# Side-chain swaps in a minibinder for an SMP-30 family protein

A methionine, set in a loop right beside a phenylalanine, is the most distinctive residue of this largely loop-built site. The target is an SMP-30/gluconolactonase/LRE family protein from Piscirickettsiaceae, possibly just one domain of it, and the binder is a helical minibinder of 64 residues. Every structure and binding outcome here is computed, not measured.

Target sequence: MKRLWLGLLCGCFSLTANADMTVENVGFATPESVEYSVKTDRYYVANINGSPFGKDNNGFISLLNPQGEVEQLKWVEGGKHGVVLNAPKGMVAIGNRLYVADIDRVRIFSLPEGKPLLEIPVPDASFLNGVTPASQGGVWVTDSGVKEGFKPNGKDAIYHISPQGELTTLVKDMDLGRPNGILEKNDELLMVTIGSGEVHHFDLKGKLLRSEKMPFNRLDGLIEDVTGKVIFSSWTAKAVLQWQDGEAPKALFENMQSPADLGLDSQRNRVLIPSFMENKVWIRDLQD

Starting binder: MDFKKILENFDEDELFDILIYLYIEFQEFRKKAEKKGDKDDKKILKELKEIFYELFMEVEKLIK

Here is the predicted structure of the unmutated complex.
């Protein structure tokens, strides 16, 4: 009795144990981030399409289904249908809104339609990058503190944008180490850095609590999986890694060129991994 | 050009910034060549692709 059921489960497990997918050769153009919307059950891929500093209105966002099929390569397209979109980087979906970091402002598009709703200028910003939900409403957004040519400009920062579009500076400090991915977890802000290869911990009032140096640099995406594990990407490690406070990071996926800003499909417990230089998206099951 | 000798003067952070910058410039040339079909642009793109690949391989040797 138990033997027959185990045999059937083993057969099913071996045939369906891996839903890993790679979406490539579909027309992505320098994908920087991939975001999942629970509301639409869809993936959104930010395509810089040129220079990450270029205000040339040619950026676009691709729409994928959870089977890795491209439903619309240019679901939102700069220069079309009233859209302005230059070099989209980090994104976050909150309800019927998609927040998109675009150089010196955050653009908001409707979900599922992709219509421009609101644009929040960040006058001091030059390289808005990571975006994450804020528990107080709205989003946290990082500025990597670089200008054209990737030259430091001393404006490394964390901003808050309220649901009403009100901008507040949380932290501005030239010594942050080139901010990138950001995550709110357990009443703290975690932020990874491109330049210093650190994980910084702030309270929600912007006080630096502690920093942990990673054994590699060029940290990019930063997410929390459905079990509360922290996951980040590193270009120098060519990997996506899990980590917890006070421990060494452990590679989940290796041999990944330029893994950028990560997304989480929380319904399927998957990490969504754009390859900046290879114009593809890895979709990988997280084991738990 | 001796990319190895030039690249030895840069630290890892500088090498990554150079690599990303060259990648972006290469993508801009590629889009220009594909859009217009101009054979001068296509020739330049081919030459830049070969230089970029050589430079990318040398940078990869210096990083880790």
């Amino acid at each position: 009795m138990k033997r027959l059921w185990l045999g059937l489960l083993c057969g099913c497990f071996s045939l369906t144990a891996n839903a890993d997918m790679t979406v490539e050769n579909v027309g992505f153009a320098t994908p920087e981030s991939v975001e999942y919307s629970v509301k639409t059950d869809r993936y959104y891929v930010a395509n810089i399409n040129g220079s990450p500093f270029g205000k040339d209105n040619n950026g676009f966002i691709s729409l994928l289904n959870p089977q890795g099929e491209v439903e619309q390569l240019k679901w939102v397209e700069g220069g079309k249908h009233g859209v302005v979109l230059n070099a989209p980087k980090g994104m976050v979906a909150i309800g019927n809104r998609l927040y998109v970091a675009d150089i010196d402002r955050v653009r908001i598009f409707s979900l599922p339609e992709g219509k421009p709703l609101l644009e929040i200028p960040v006058p001091d910003a030059s390289f808005l990058n990571g975006v994450t939900p804020a528990s107080q409403g709205g989003v946290w957004v990082t500025d990597s503190g670089v200008k054209e040519g990737f030259k430091p400009n001393g404006k490394d920062a964390i901003y808050h944008i309220s649901p009403q579009g009100e901008l507040t500076t949380l932290v501005k400090d030239m010594d942050l180490g080139r901010p990138n991915g950001i995550l709110e977890k357990n009443d703290e802000l975690l932020m990874v850095t491109i330049g210093s290869g650190e994980v910084h911990h702030f309270d929600l009032k912007g006080k630096l609590l502690r920093s942990e140096k990673m054994p590699f640099n060029r940290l990019d995406g930063l997410i929390e999986d459905v079990t509360g594990k922290v996951i980040f990407s590193s270009w120098t490690a060519k990997a996506v890694l899990q980590w917890q406070d006070g421990e060494a990071p452990k590679a989940l996926f290796e041999n990944m060129q330029s893994p950028a800003d990560l997304g989480l499909d929380s319904q399927r417990n998957r990490v969504l991994i754009p390859s900046f230089m290879e114009n593809k998206v890895w979709i990988r099951d997280l084991q738990d | 050009m001796d990319f190895k000798k030039i690249l030895e003067n840069f630290d890892e952070d500088e090498l990554f910034d150079i690599l990303i910058y060259l990648y972006i410039e290469f993508q801009e040339f590629r889009k220009k060549a594909e859009k217009k079909g101009d054979k001068d642009d296509k020739k330049i793109l081919k030459e830049l692709k070969e230089i970029f690949y050589e430079l990318f391989m040398e940078v990869e040797k210096l990083i880790k």

Each mutant is built on and compared with the template, meaning the best design so far. The first template is the starting binder, for which no reliable pose is predicted.

## 1. Positions 17, 19 and 20

If you swap D to L at position 17, L to V at position 19 and I to Y at position 20, predicted binding goes down. All three lie on the binder's second helix. Neither design docks convincingly, so there are no contacts to explain the drop, and the template stays.

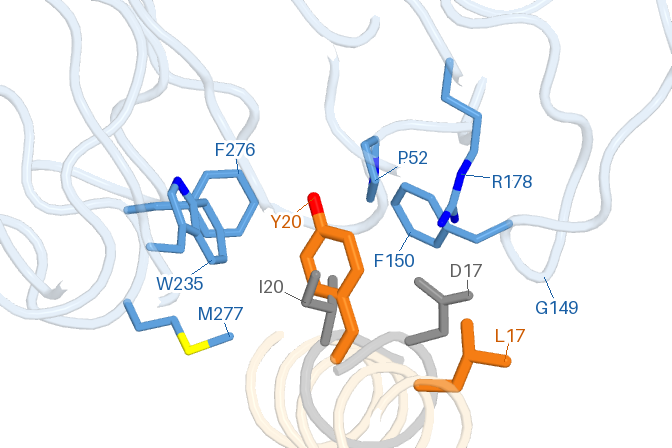
I to Y at position 20 and D to L at position 17 near target F150, R178, W235 and M277, with old side chains gray, new ones orange and target residues blue. Each close-up shows one of several predicted models, with close polar atoms joined by dashes; the text follows the consensus of the predictions, so the two can differ.

## 2. Position 12

Set against the template, the mutant with E to K at position 12 is indistinguishable in predicted binding. Reversing this charge on the second helix still leaves the binder without a settled pose, and the swap is dropped.

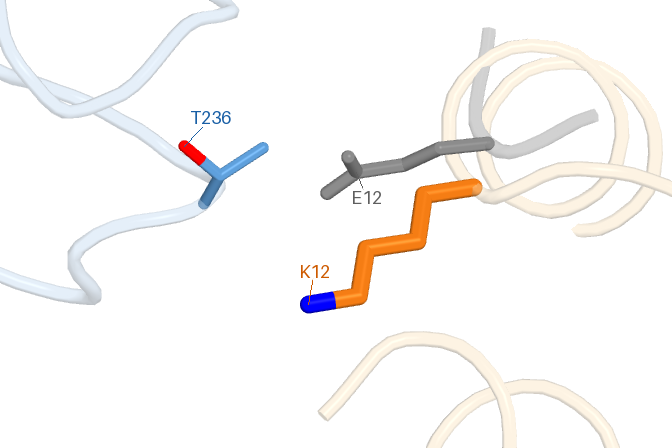
E to K at position 12, with target T236.

## 3. Position 31

With K to V at position 31, predicted binding far surpasses that of the template. The binder now docks in a credible pose, with V31, on the second helix, resting against the target's N49. A compact, uncharged side chain may suit that loop better than a long lysine, though so modest a contact hardly explains the size of the gain. This mutant becomes the template.

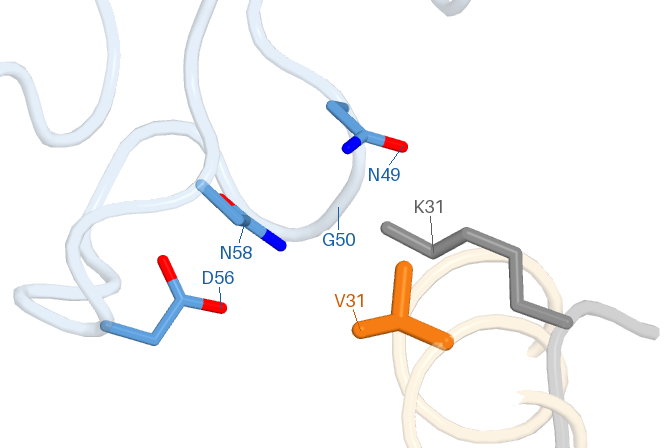
K to V at position 31, with target N49, G50, D56 and N58.

## 4. Positions 16, 23 and 56

Swapping F to W at position 16, Y to W at position 23 and F to K at position 56 leaves the predicted hold on the target tighter. The binder's W16 keeps the phenylalanine's packing against target R218, W235 and T236, and its larger ring also reaches K238 and Q257. Binder W23 retains a hydrogen bond to target T30 and lies against F276, M277 and N279, giving up the tyrosine's bonds to N279 and the F276 backbone.

On the third helix, K56 still touches target Q257 and adds a salt bridge to E278, while binder E60 loses its bridge to target K238. Broader rings and a matched charge could each help, but I can't divide the credit. All three swaps enter the template.

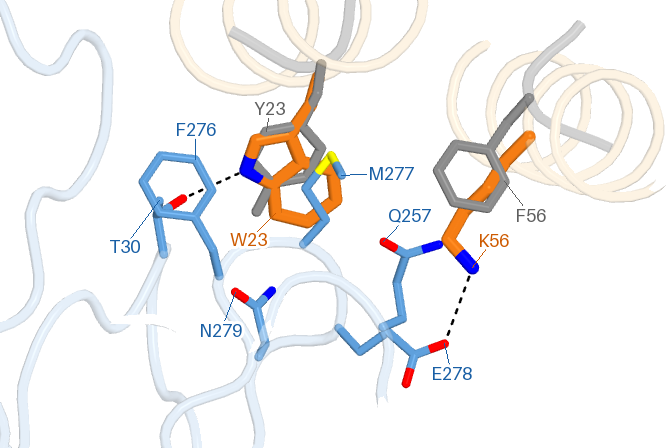
Y to W at position 23 and F to K at position 56, with target T30, Q257, F276, M277, E278 and N279.

## 5. Position 24

The binder with I to F at position 24 matches the template in predicted binding. The isoleucine sits against target S51, P52 and F150; the ring leaves S51 and extends to T30, I48 and F276. Meanwhile binder W16 slips off target T236 and K238, so gains and losses may cancel. The template is unchanged.

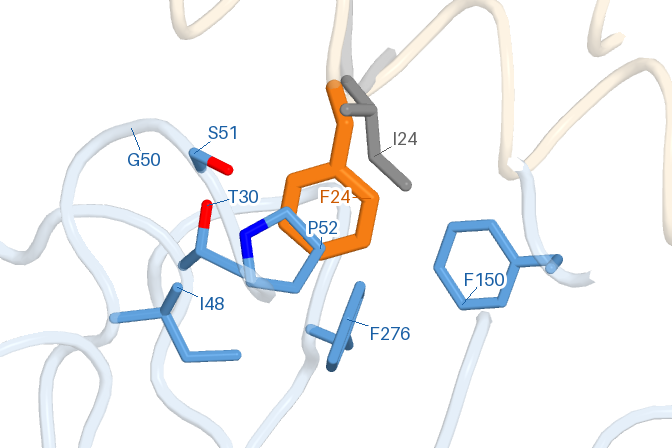
I to F at position 24, with target T30, I48, P52, F150 and F276.

## 6. Positions 13, 24, 53 and 60

By the model's reckoning, the mutant with D to I at position 13, I to L at position 24, Y to H at position 53 and E to D at position 60 is as good a binder as the template. Position 13 forfeits its bonds to target N217 and R218, and position 53 its faint touch on M277. In return, binder D60 pairs with target K238, and L24 fits against the target's P52, F150 and F276. This looks like an even trade, and none of it is kept.

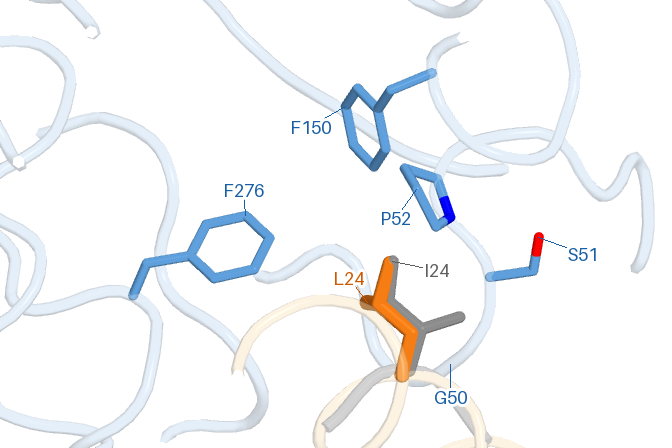
I to L at position 24, with target S51, P52, F150 and F276.

## 7. Position 6

If you swap I to F at position 6, predicted binding stays put. Neither side chain makes lasting contact with the target from this spot on the first helix, which probably explains the indifference. The template keeps its isoleucine.

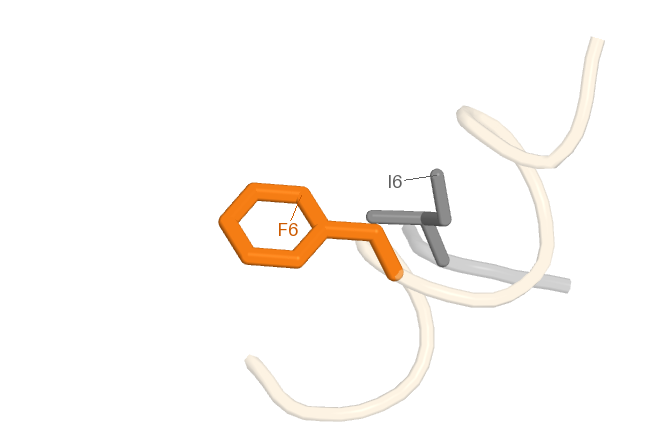
I to F at position 6, with no target residue close enough to draw.

## 8. Positions 21, 30 and 56

Against the template, the mutant with Y to D at position 21, R to E at position 30 and K to W at position 56 is far inferior in predicted binding. No dependable pose remains. In the template, binder R30 hydrogen-bonds to target N49 and binder K56 pairs with target E278, while Y21 has no regular partner. Removing those positive side chains may matter, but the swaps can't be separated, and all are discarded.

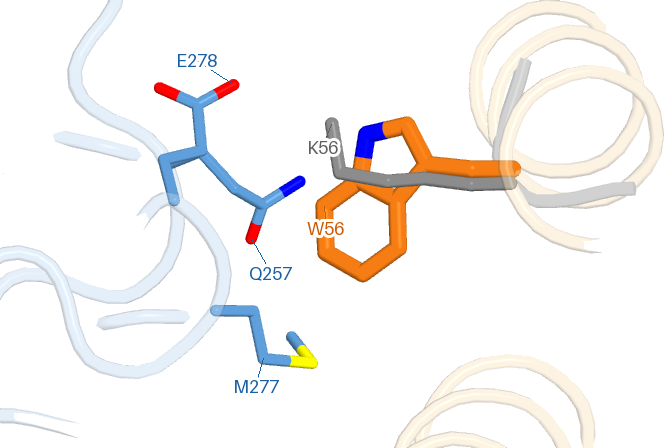
K to W at position 56, laid onto the template's pose, with target Q257, M277 and E278.

## 9. Positions 12, 19, 23 and 28

With E to L at position 12, L to Y at position 19, W to M at position 23 and E to Q at position 28, predicted binding trails far behind the template's. The docking becomes unreliable. The swaps disturb the second helix all along its face, from a glancing contact with target T236, through the packing on F276 and M277, to a hydrogen bond with S51. Any of these could contribute, and the template stands.

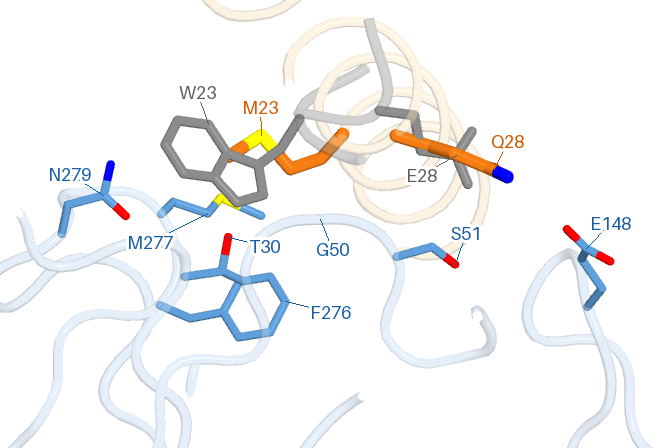
W to M at position 23 and E to Q at position 28, with target T30, S51, E148, F276 and M277.

## 10. Position 23

On its own, W to M at position 23 leaves the predicted hold much looser. Methionine still touches target F276 and M277 and picks up W235, but loses N279 and the hydrogen bond to T30. The pose shifts, and binder L19 and I20 come off target M277. I infer that this spot wants a flat ring with a hydrogen-bond donor, as tryptophan and tyrosine both offer. This swap could account for much of the previous mutant's loss, and W23 stays.

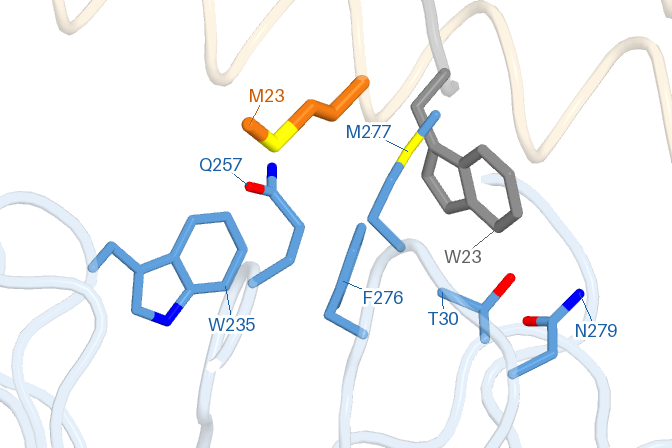
W to M at position 23, with target T30, W235, F276, M277 and N279.

## 11. Positions 20, 21, 23 and 24

The binder with I to D at position 20, Y to T at position 21, W to Y at position 23 and I to F at position 24 is predicted to underperform the template. Binder Y23 keeps the bond to target T30, F24 packs against the target's P52, F150 and F276, and T21 makes no lasting contact. Binder D20 gives up target W235 and M277 and takes over the R218 salt bridge from binder D13. A carboxylate in that greasy patch is my suspect, though it isn't tested alone. The template stays.

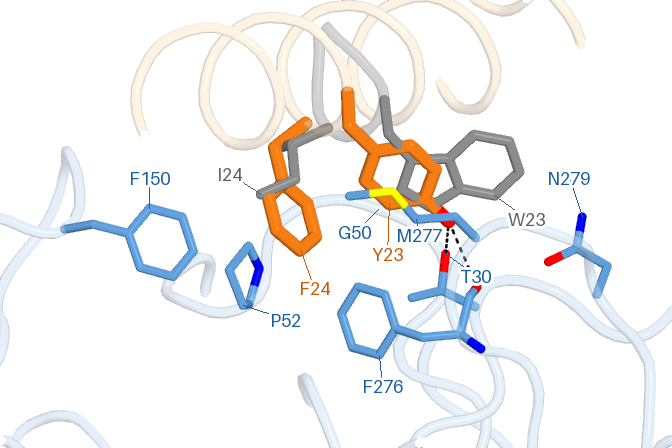
W to Y at position 23 and I to F at position 24, with target T30, P52, F150, F276 and M277.

## 12. Positions 16, 24 and 30

By the model's reckoning, the mutant with W to D at position 16, I to W at position 24 and R to F at position 30 is a far weaker binder than the template. It has no trustworthy pose. Aspartate is unlikely to replace the indole's broad packing around target R218 and W235, but crowding at binder position 24 or loss of the arginine's bond to target N49 could also contribute. Nothing is carried forward.

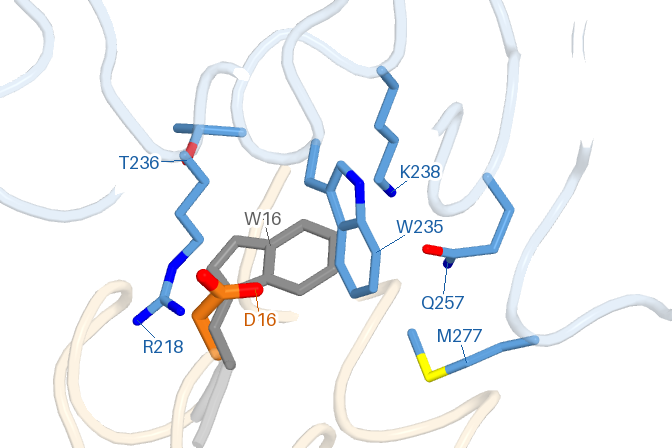
W to D at position 16, laid onto the template's pose, with target R218, W235, T236, K238 and Q257.

## 13. Position 19

If you swap L to F at position 19, predicted binding goes down. The ring keeps the leucine's contact with target M277 and adds Q257, but binder I20 loses target M277 and binder W16 loses target K238. The extra bulk seems to unseat its neighbours, so the leucine remains.

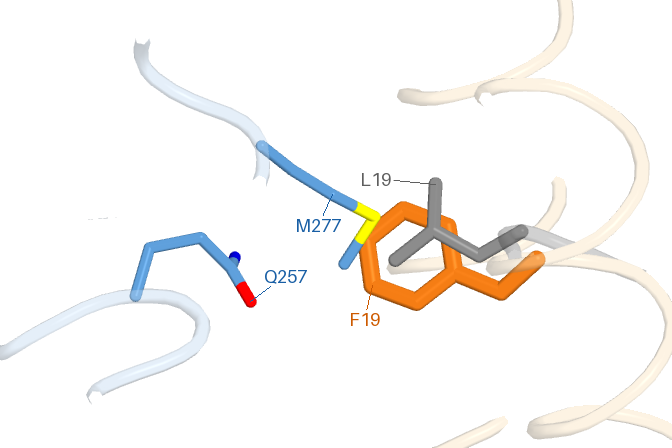
L to F at position 19, with target Q257 and M277.

## 14. Positions 13, 21 and 60

Set against the template, the mutant with D to E at position 13, Y to K at position 21 and E to K at position 60 is indistinguishable in predicted binding. Binder E13 preserves the hydrogen bond to target N217 and the salt bridge to R218, while K21 only grazes the target's G149. Position 60 sheds both a hydrogen bond to target Q257 and a like-charge encounter with E278, which may balance out. The template is retained.

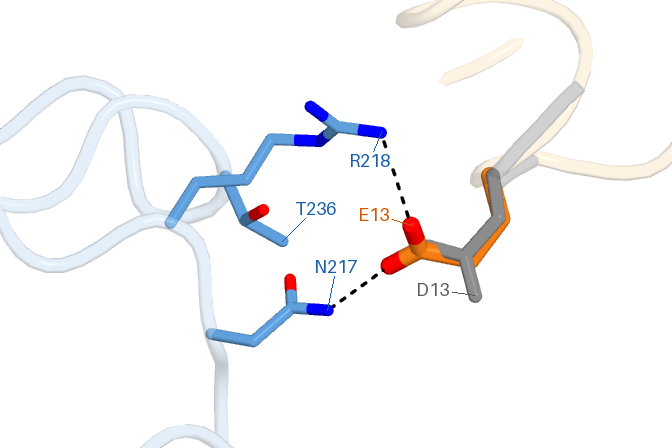
D to E at position 13, with target N217, R218 and T236.

## 15. Positions 20, 23 and 28

With I to V at position 20, W to I at position 23 and E to R at position 28, predicted binding falls far short of the template's. No convincing pose survives. Isoleucine has neither ring nor donor for target T30, echoing the methionine result. A shorter reach toward target F150 and W235, or the charge reversal beside target S51, may add to the loss. The swaps are dropped.

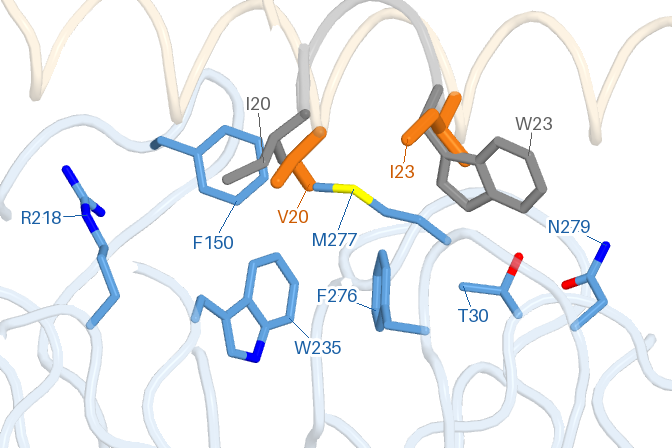
W to I at position 23 and I to V at position 20, with target T30, F150, W235, F276 and M277.

## 16. Positions 20, 24, 57 and 60

Swapping I to L at position 20, I to F at position 24, M to R at position 57 and E to D at position 60 leaves the predicted hold tighter. Binder L20 keeps the packing on target F150, W235 and M277, and F24 spreads across the target's T30, I48, P52, F150 and F276. Binder D60 exchanges a bond to target Q257 and an awkward proximity to E278 for a salt bridge with K238. Position 57 stays clear of the target.

Elsewhere, binder E12 and W16 gain hydrogen bonds to target T236, although W16 loses some packing. F24 made no difference alone, and D60 appeared in an earlier tie, so the gain may depend on the combination. All four swaps enter the template.

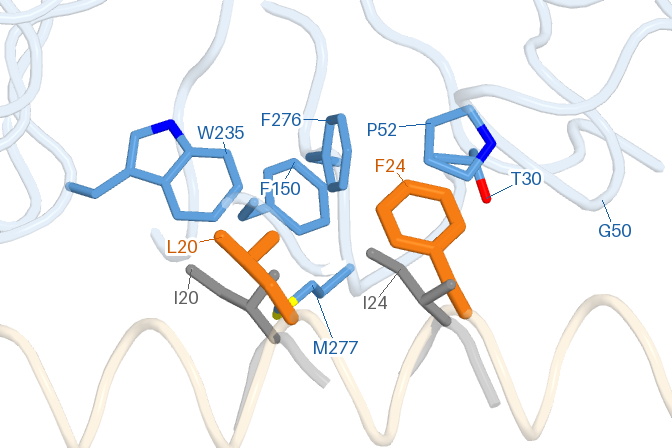
I to F at position 24 and I to L at position 20, with target T30, P52, F150, W235, F276 and M277.

## 17. Positions 19, 30, 63 and 64

The binder with L to I at position 19, R to F at position 30, I to L at position 63 and K to R at position 64 is predicted to underperform the template. Binder I19 sits more firmly on target M277, but F30 cannot make the arginine's hydrogen bond to target N49. The tail residues 63 and 64 leave target T236, and binder E12 and W16 lose contacts there too. Loosening at both ends of the interface plausibly explains the drop, and the template stays.

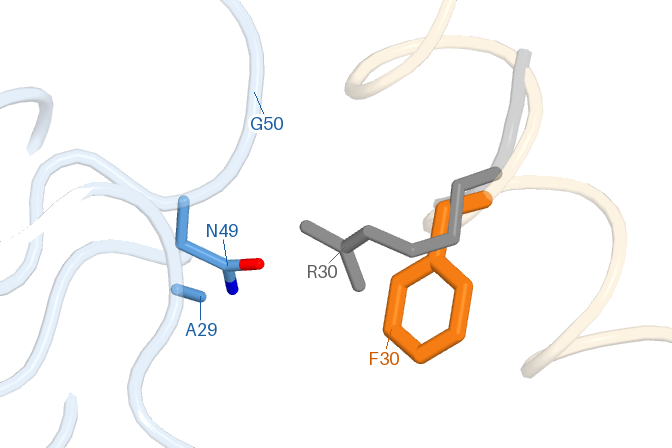
R to F at position 30, with target A29, N49 and G50.

## What this target wants

The best design overall is mutant 16, which keeps the swaps from mutants 3 and 4. It docks with confidence and is predicted to bind far better than the start.

Final binder: MDFKKILENFDEDELWDILLYLWFEFQEFRVKAEKKGDKDDKKILKELKEIFYELKREVDKLIK

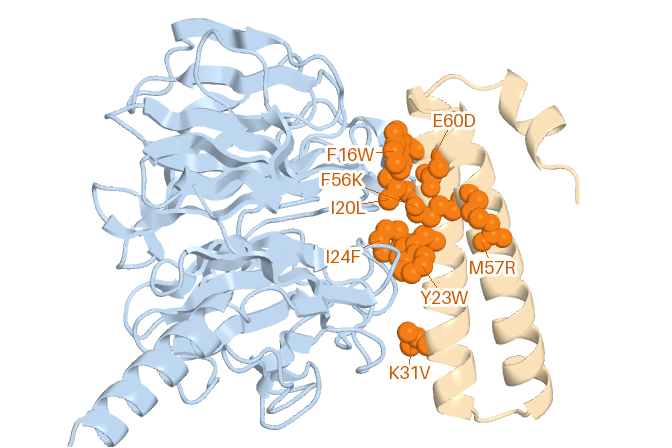
The final complex, with the target pale blue, the binder pale orange and side chains that differ from the start as orange spheres.

The predictions favor a hydrophobic stripe along the binder's second helix. Position 23 wants an aromatic donor, here tryptophan, to bond with target T30 and cover F276 and M277. Position 31 does much better with valine than lysine beside target N49. Less directly supported are a large ring at binder position 16, against target R218 and W235, and an aliphatic side chain at position 20, against the target's F150, W235 and M277. Position 24 accepts several hydrophobic shapes near target P52.

Around that stripe, the favored design places acids at positions 13 and 17 for target R218, an acid at 60 for target K238, arginine at 30 for target N49 and lysine at 56 for target Q257. Positions 13 and 60 appear forgiving.

The predictions argue most clearly against losing the ring at binder position 23 or enlarging position 19 to phenylalanine. Acids at 16 or 20 and replacements for the binder's R30 also look unfavorable, though they appear only alongside other swaps.